The target is ribosome maturation factor RimM from Erysipelothrix sp.

Target sequence: MTRLKIGTITKTIGLQGVCRVYSNTDFLEERFKKGNHLYLEDGTRLIVEKATFKGIMVHVKFKEINSIEEAEKYRDIDLYVSEDDLHTLKEDEYYFYELKGCAVFENDQKIGIVTEVIESPAQTLLRIENEDQSFLLPFVKAFVMDVDIEGQRINVKLIEGFL

Starting minibinder: NSEEEQIEIVKTLLRILKALKKQIRKMPDNSFFKKLAEKLEKIVDKLYKLAKRQDDEEEFWELVDRIIDIIVEIIDIIEEDKEEKEKQ

Folding the sequences together gives this model.
Amino acid sequence: MTRLKIGTITKTIGLQGVCRVYSNTDFLEERFKKGNHLYLEDGTRLIVEKATFKGIMVHVKFKEINSIEEAEKYRDIDLYVSEDDLHTLKEDEYYFYELKGCAVFENDQKIGIVTEVIESPAQTLLRIENEDQSFLLPFVKAFVMDVDIEGQRINVKLIEGFL
Amino acid sequence: NSEEEQIEIVKTLLRILKALKKQIRKMPDNSFFKKLAEKLEKIVDKLYKLAKRQDDEEEFWELVDRIIDIIVEIIDIIEEDKEEKEKQ
């Protein structure tokens, strides 16, 4: 069965086996929907129980992983979807493409619009512009608190003095 | 162009590190994080050179990724420290 890589387990969160997954693929919500099957390179199946999205990082609780000790065994391990699951994805569903045009807010104050998404194999950055300035922001959980594609809104938390 | 974009990214990382160093000064027992921030600044200097030369784009992005991961870890620790203090 052919499998495609969709992300990498980078960290354990808490004591109950929650895994932080870095994923730079389109269709994050579809891929990490409750009940979905993800696979390790060796074919081991993991079932998504819950996923919380933190920018491009996903906090995933897998049904099979219930302790920090179990989760640590999977640090730096790649996650895959089966070819069969891929056939259900629509080609016109581009997550990062949809970020362009979103209004960006910090504490309910609009600070700009996403005018460009800079993508690399390892990192994504947002270009945010308003009438006065243009700046880049790494698309990571430390800065991006919430993404509402339907509402075209991104909530951020910036380090004091960043701007 | 690629050079202009990469230089803008380097400037962004420097702005983040400057803001982060101010937060680190507020931490009790901050010597480890001060040394780490200084190490990150040296790596950003290397990024600047890579961007100006345009001779190794893969290394540029690899270092950017590594710096951002470390920054995220530092921010997580600062936030955990703040949460513990608010409960006291």

Every structure and binding effect here is a prediction from computer-built interfaces, and none is measured.

## Position 87

A quick pass on the binder's Lys87→Ala predicts little change in binding. At the end of helix 3, neither side chain makes steady contact with the target. We keep the starting sequence as our working design.

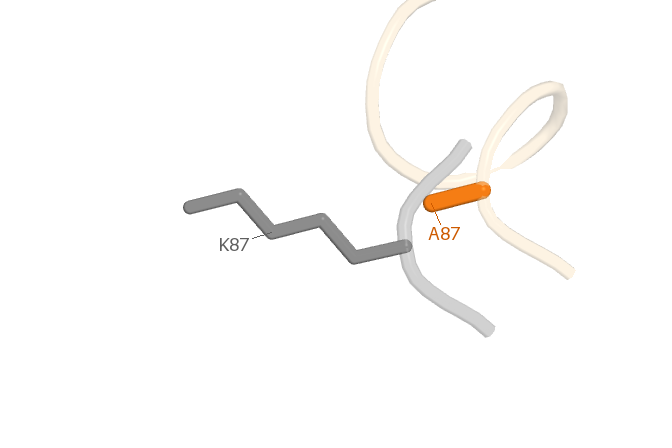
Lys87→Ala, with the old side chain gray and the new one orange; target residues, blue in the close-ups, are too distant to appear here. These views use one predicted model apiece and draw its polar contacts as dashes; the text follows the consensus of the predictions, so the two can differ.

## Positions 61 and 72

Introduced into the working design, Trp61→Tyr and Val72→Phe produce a large predicted loss in binding. On helix 3, Trp61 normally rests against the target's Ser120, and Val72 against Val140 and Ala142. The mutant cannot be docked reliably. Phenylalanine may crowd that loop, but either replacement could be responsible.

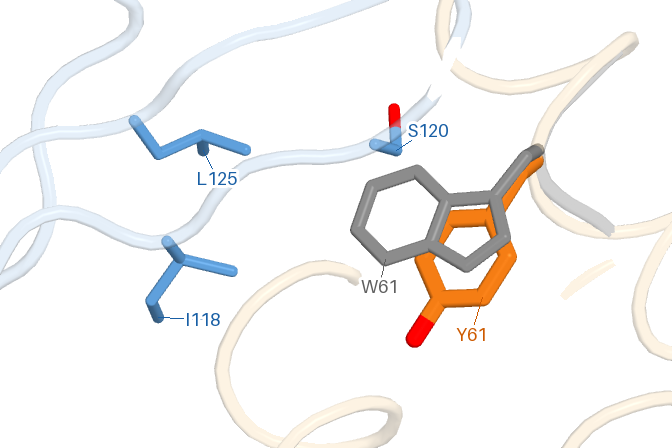
Trp61→Tyr, overlaid on the earlier pose, near target Ile118, Ser120 and Leu125.

## Positions 8 and 72

If the binder takes on Glu8→Ile and Val72→Ala, its modelled engagement will be severely impaired. Glu8, on helix 1, forms a salt bridge with the target's Arg127 and touches Leu136. Isoleucine cannot pair with that charge, and alanine offers Val140 and Ala142 less surface. No dependable placement emerges, and we cannot separate the two effects.

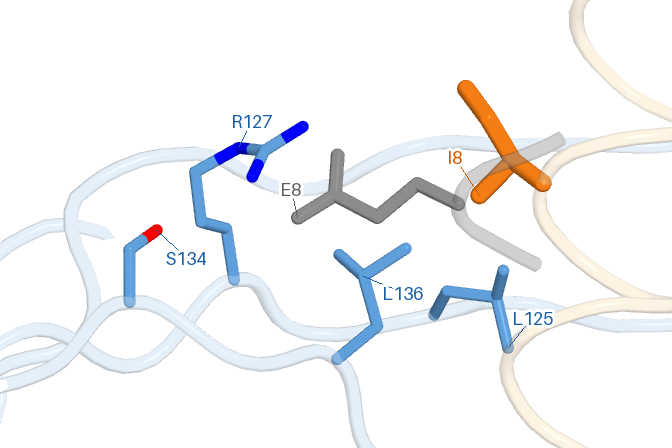
Glu8→Ile beside target Leu125, Arg127, Ser134 and Leu136.

## Positions 13 and 16

As a result of Leu13→Phe and Ile16→Met, predicted affinity increases. Position 13 has no steady target contact before or after. Met16, on helix 1, keeps isoleucine's contacts with the target's Pro138, Phe143 and Phe162 and also reaches Ile159, although the binder's Lys26 loses its salt bridge to Glu160. A longer, flexible chain plausibly suits this hydrophobic patch, but the credit belongs to the pair. This mutant becomes the working design.

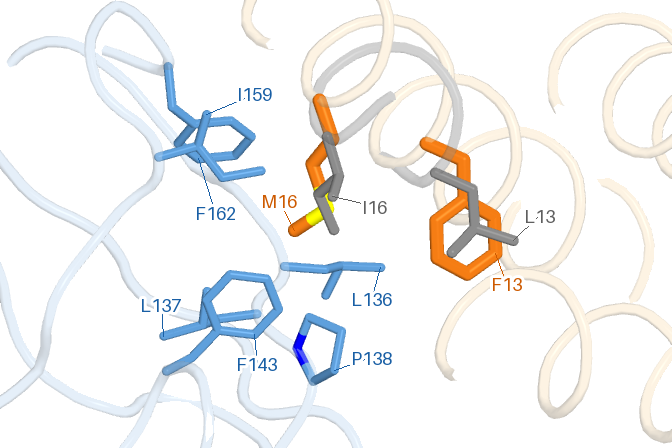
Ile16→Met and Leu13→Phe, with target Pro138, Phe143, Ile159 and Phe162.

## Position 16

Assuming the binder acquires Met16→Val, the modelled complex will be much less stable. Valine still meets the target's Phe143 and Phe162 but loses Pro138 and Ile159. It is probably too short to span the patch.

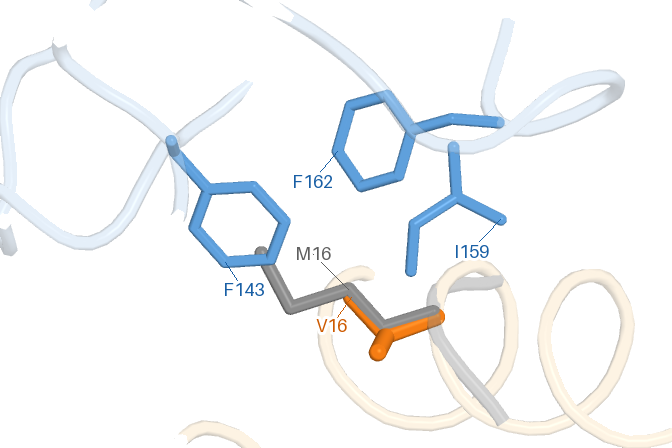
Met16→Val facing target Phe143, Ile159 and Phe162.

## Position 16 again

A quick pass on Met16→Phe suggests that it hurts binding badly. Phenylalanine touches the same target residues as methionine, so contacts alone do not explain the drop. Perhaps a rigid ring fits poorly where a flexible chain can adapt. Met16 stays.

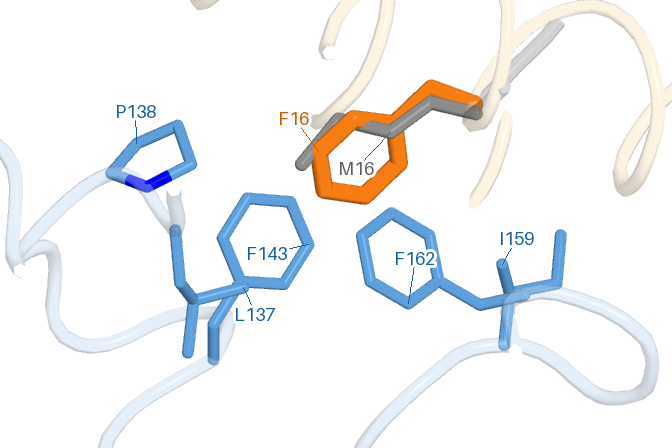
Met16→Phe among target Pro138, Phe143, Ile159 and Phe162.

## Position 15

Introduced into the working design, Arg15→Tyr produces no net change in predicted binding. Tyrosine gives up arginine's hydrogen bond to the backbone of the target's Phe162, and its contact with Leu163. It still leans on Phe162, now joined by the binder's Thr12, which may compensate. We keep arginine.

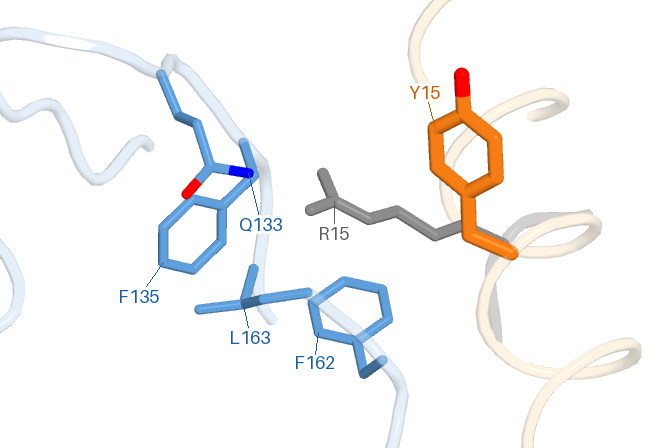
Arg15→Tyr near target Phe162 and Leu163.

## Positions 16 and 72

If the binder takes on Met16→Leu and Val72→Trp, its engagement will likely be greatly impaired. Before the change, Met16 spans the hydrophobic patch and Val72 touches the target's Ala142; afterwards, the binder finds no convincing position. Branching at 16 or bulk at 72 could be the cause.

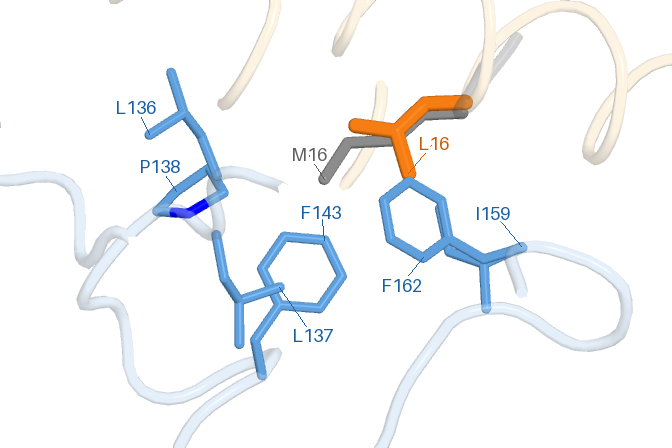
Met16→Leu, overlaid on the earlier pose, near target Pro138, Phe143, Ile159 and Phe162.

## Positions 20 and 68

With Leu20→Gln and Ile68→Met, predicted affinity holds. Gln20, on helix 1, touches the target's Ile159 as leucine does. Met68, on helix 3, keeps Gln123 and Pro138 while trading Val140 for Phe143, perhaps an even exchange. Neither replacement is carried forward.

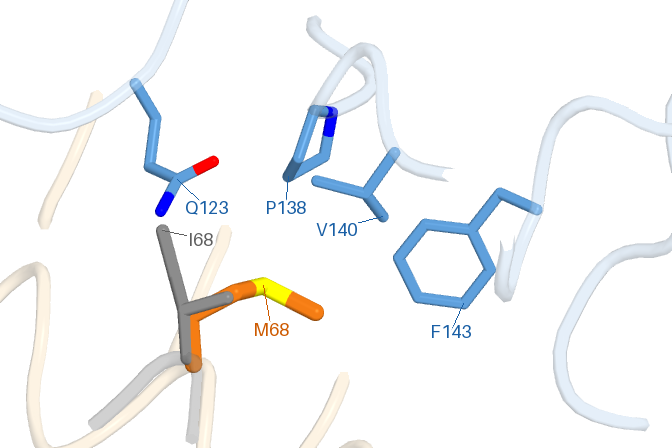
Ile68→Met with target Gln123, Pro138, Val140 and Phe143.

## Position 68

Assuming the binder acquires Ile68→Tyr, the complex is expected to be less stable. Tyrosine keeps the target's Gln123 and Pro138 but loses Val140, without picking up Phe143 as methionine does. The site seems to prefer an aliphatic chain. A new salt bridge from binder Glu58 to target Arg20 does not rescue the mutant.

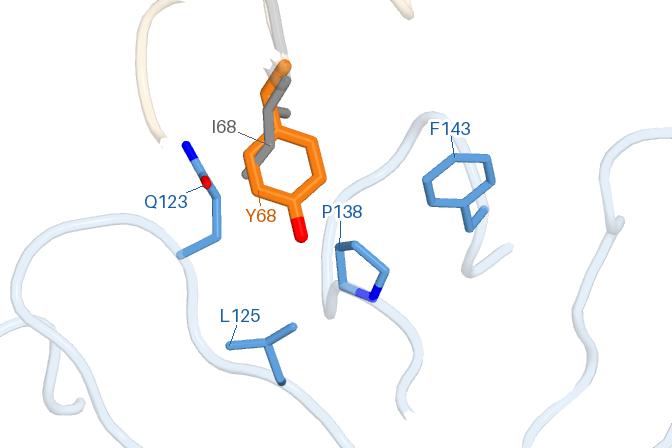
Ile68→Tyr beside target Gln123, Leu125, Pro138 and Phe143.

## Position 9

A quick pass on Ile9→Met predicts weaker binding. Isoleucine, on helix 1, only grazes the target's Leu136, whereas methionine reaches Leu125 and Pro138. But the binder's Met16 loses Pro138, and Thr12 trades its packing against Leu136 for a hydrogen bond to that residue's backbone. The extra reach may unsettle the neighbors, and Ile9 stays.

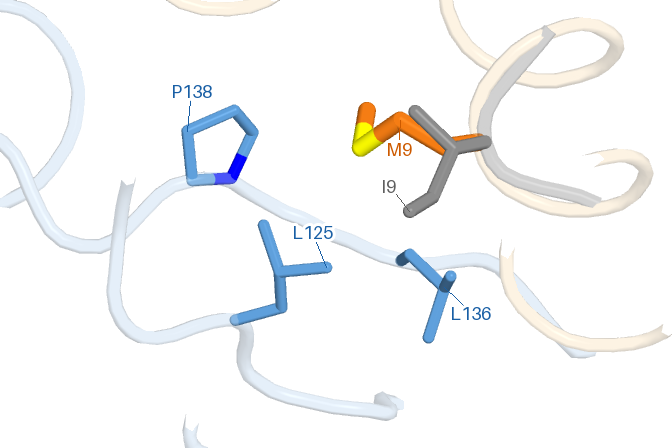
Ile9→Met near target Leu125, Leu136 and Pro138.

## Position 19

Introduced into the working design, Ala19→Leu produces a predicted gain in binding. Alanine, on helix 1, touches only the target's Ile159; leucine extends along that loop to Gly161 and Phe162, probably burying hydrophobic surface that alanine leaves open. On helix 3, Trp61 gains contact with the target's Ile118, Ile71 with Phe143, and Val72 with Val140. We adopt this mutant as the working design.

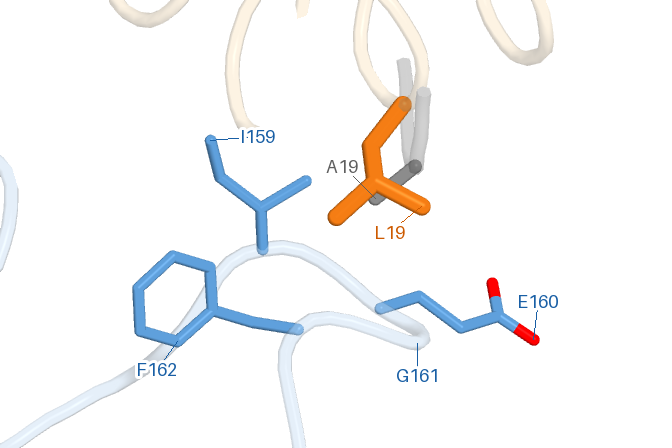
Ala19→Leu against target Ile159, Glu160, Gly161 and Phe162.

## Position 71

If the binder takes on Ile71→Gln, its computed engagement will be sharply impaired. Isoleucine sits against the target's Phe143, which glutamine merely brushes, and the binder's Trp61 loses Ile118. A polar amide is presumably a poor partner for that ring, so we keep isoleucine.

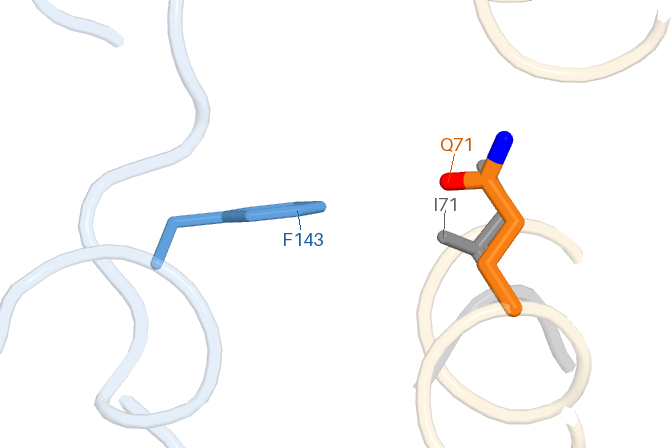
Ile71→Gln next to target Phe143.

## Positions 57 and 65

After Glu57→Pro and Asp65→Gly, both in helix 3, predicted affinity holds. Position 57 has no steady target contact either way. Glycine loses aspartate's hydrogen bonds to the target's Ser120 and Ala122 backbone. However, the binder shifts, bringing its Phe32 against target Thr10 and Asp76, and its Glu73 against Tyr22. These contacts may offset the loss, so we cannot call Asp65 dispensable. The working design is unchanged.

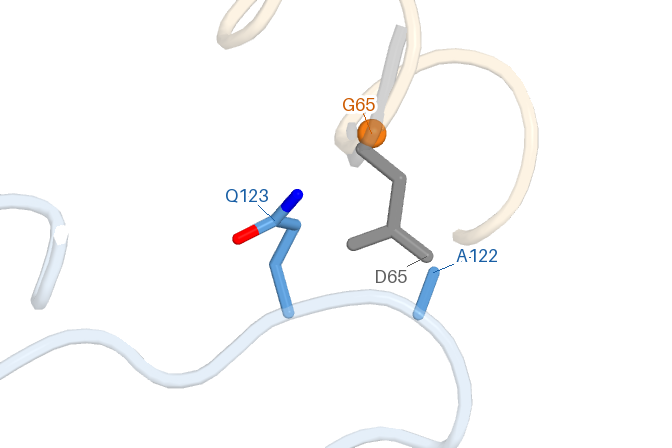
Asp65→Gly near target Ala122 and Gln123.

## Position 4

Assuming the binder acquires Glu4→Ala, the modelled complex will be about as stable as before. Neither residue holds a contact with the target from the start of helix 1, which probably explains the tolerance. We leave Glu4 in place.

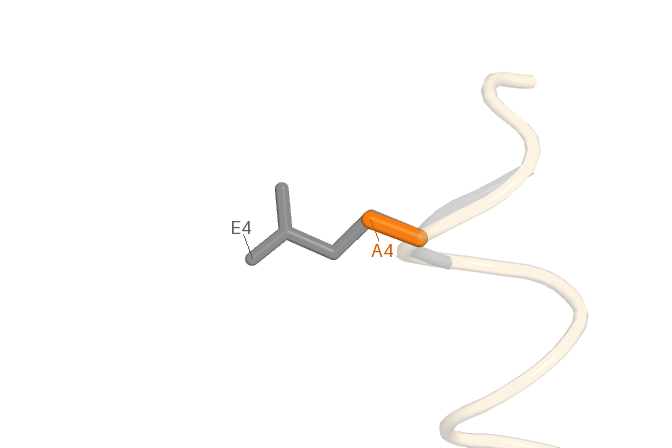
Glu4→Ala, with no target residue near enough to show.

## What RimM asks of a binder

The best design carries Leu13→Phe, Ile16→Met and Ala19→Leu, and is predicted to bind far better than the starting one.

Final sequence: NSEEEQIEIVKTFLRMLKLLKKQIRKMPDNSFFKKLAEKLEKIVDKLYKLAKRQDDEEEFWELVDRIIDIIVEIIDIIEEDKEEKEKQ

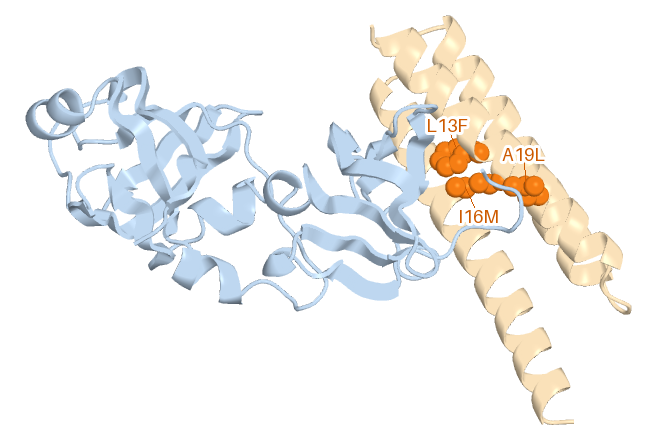
The final complex, with the target pale blue, the binder pale orange and the changed side chains as orange spheres.

The predictions favor hydrophobic side chains from helices 1 and 3 covering the target's Pro138, Phe143, Ile159 and Phe162. That means flexible methionine at binder position 16, leucine at 19, isoleucine at 71 and an aliphatic chain at 68, with Ile75 alongside. Val72 is worth keeping: every mutant altering it fares much worse, though each also carries another replacement.

Around this core, the modelled interface pairs binder Glu8 with target Arg127 and Glu79 with Lys157. The binder's Trp61 lies against Ile118, Ser120 and Pro121, while Arg15, Asp65 and Asp69 supply hydrogen bonds. None of these is shown to be essential on its own.

The predictions argue against valine or phenylalanine at 16, glutamine at 71, tyrosine at 68 and methionine at 9. They reward a side chain that fills the hydrophobic patch without disturbing its neighbors.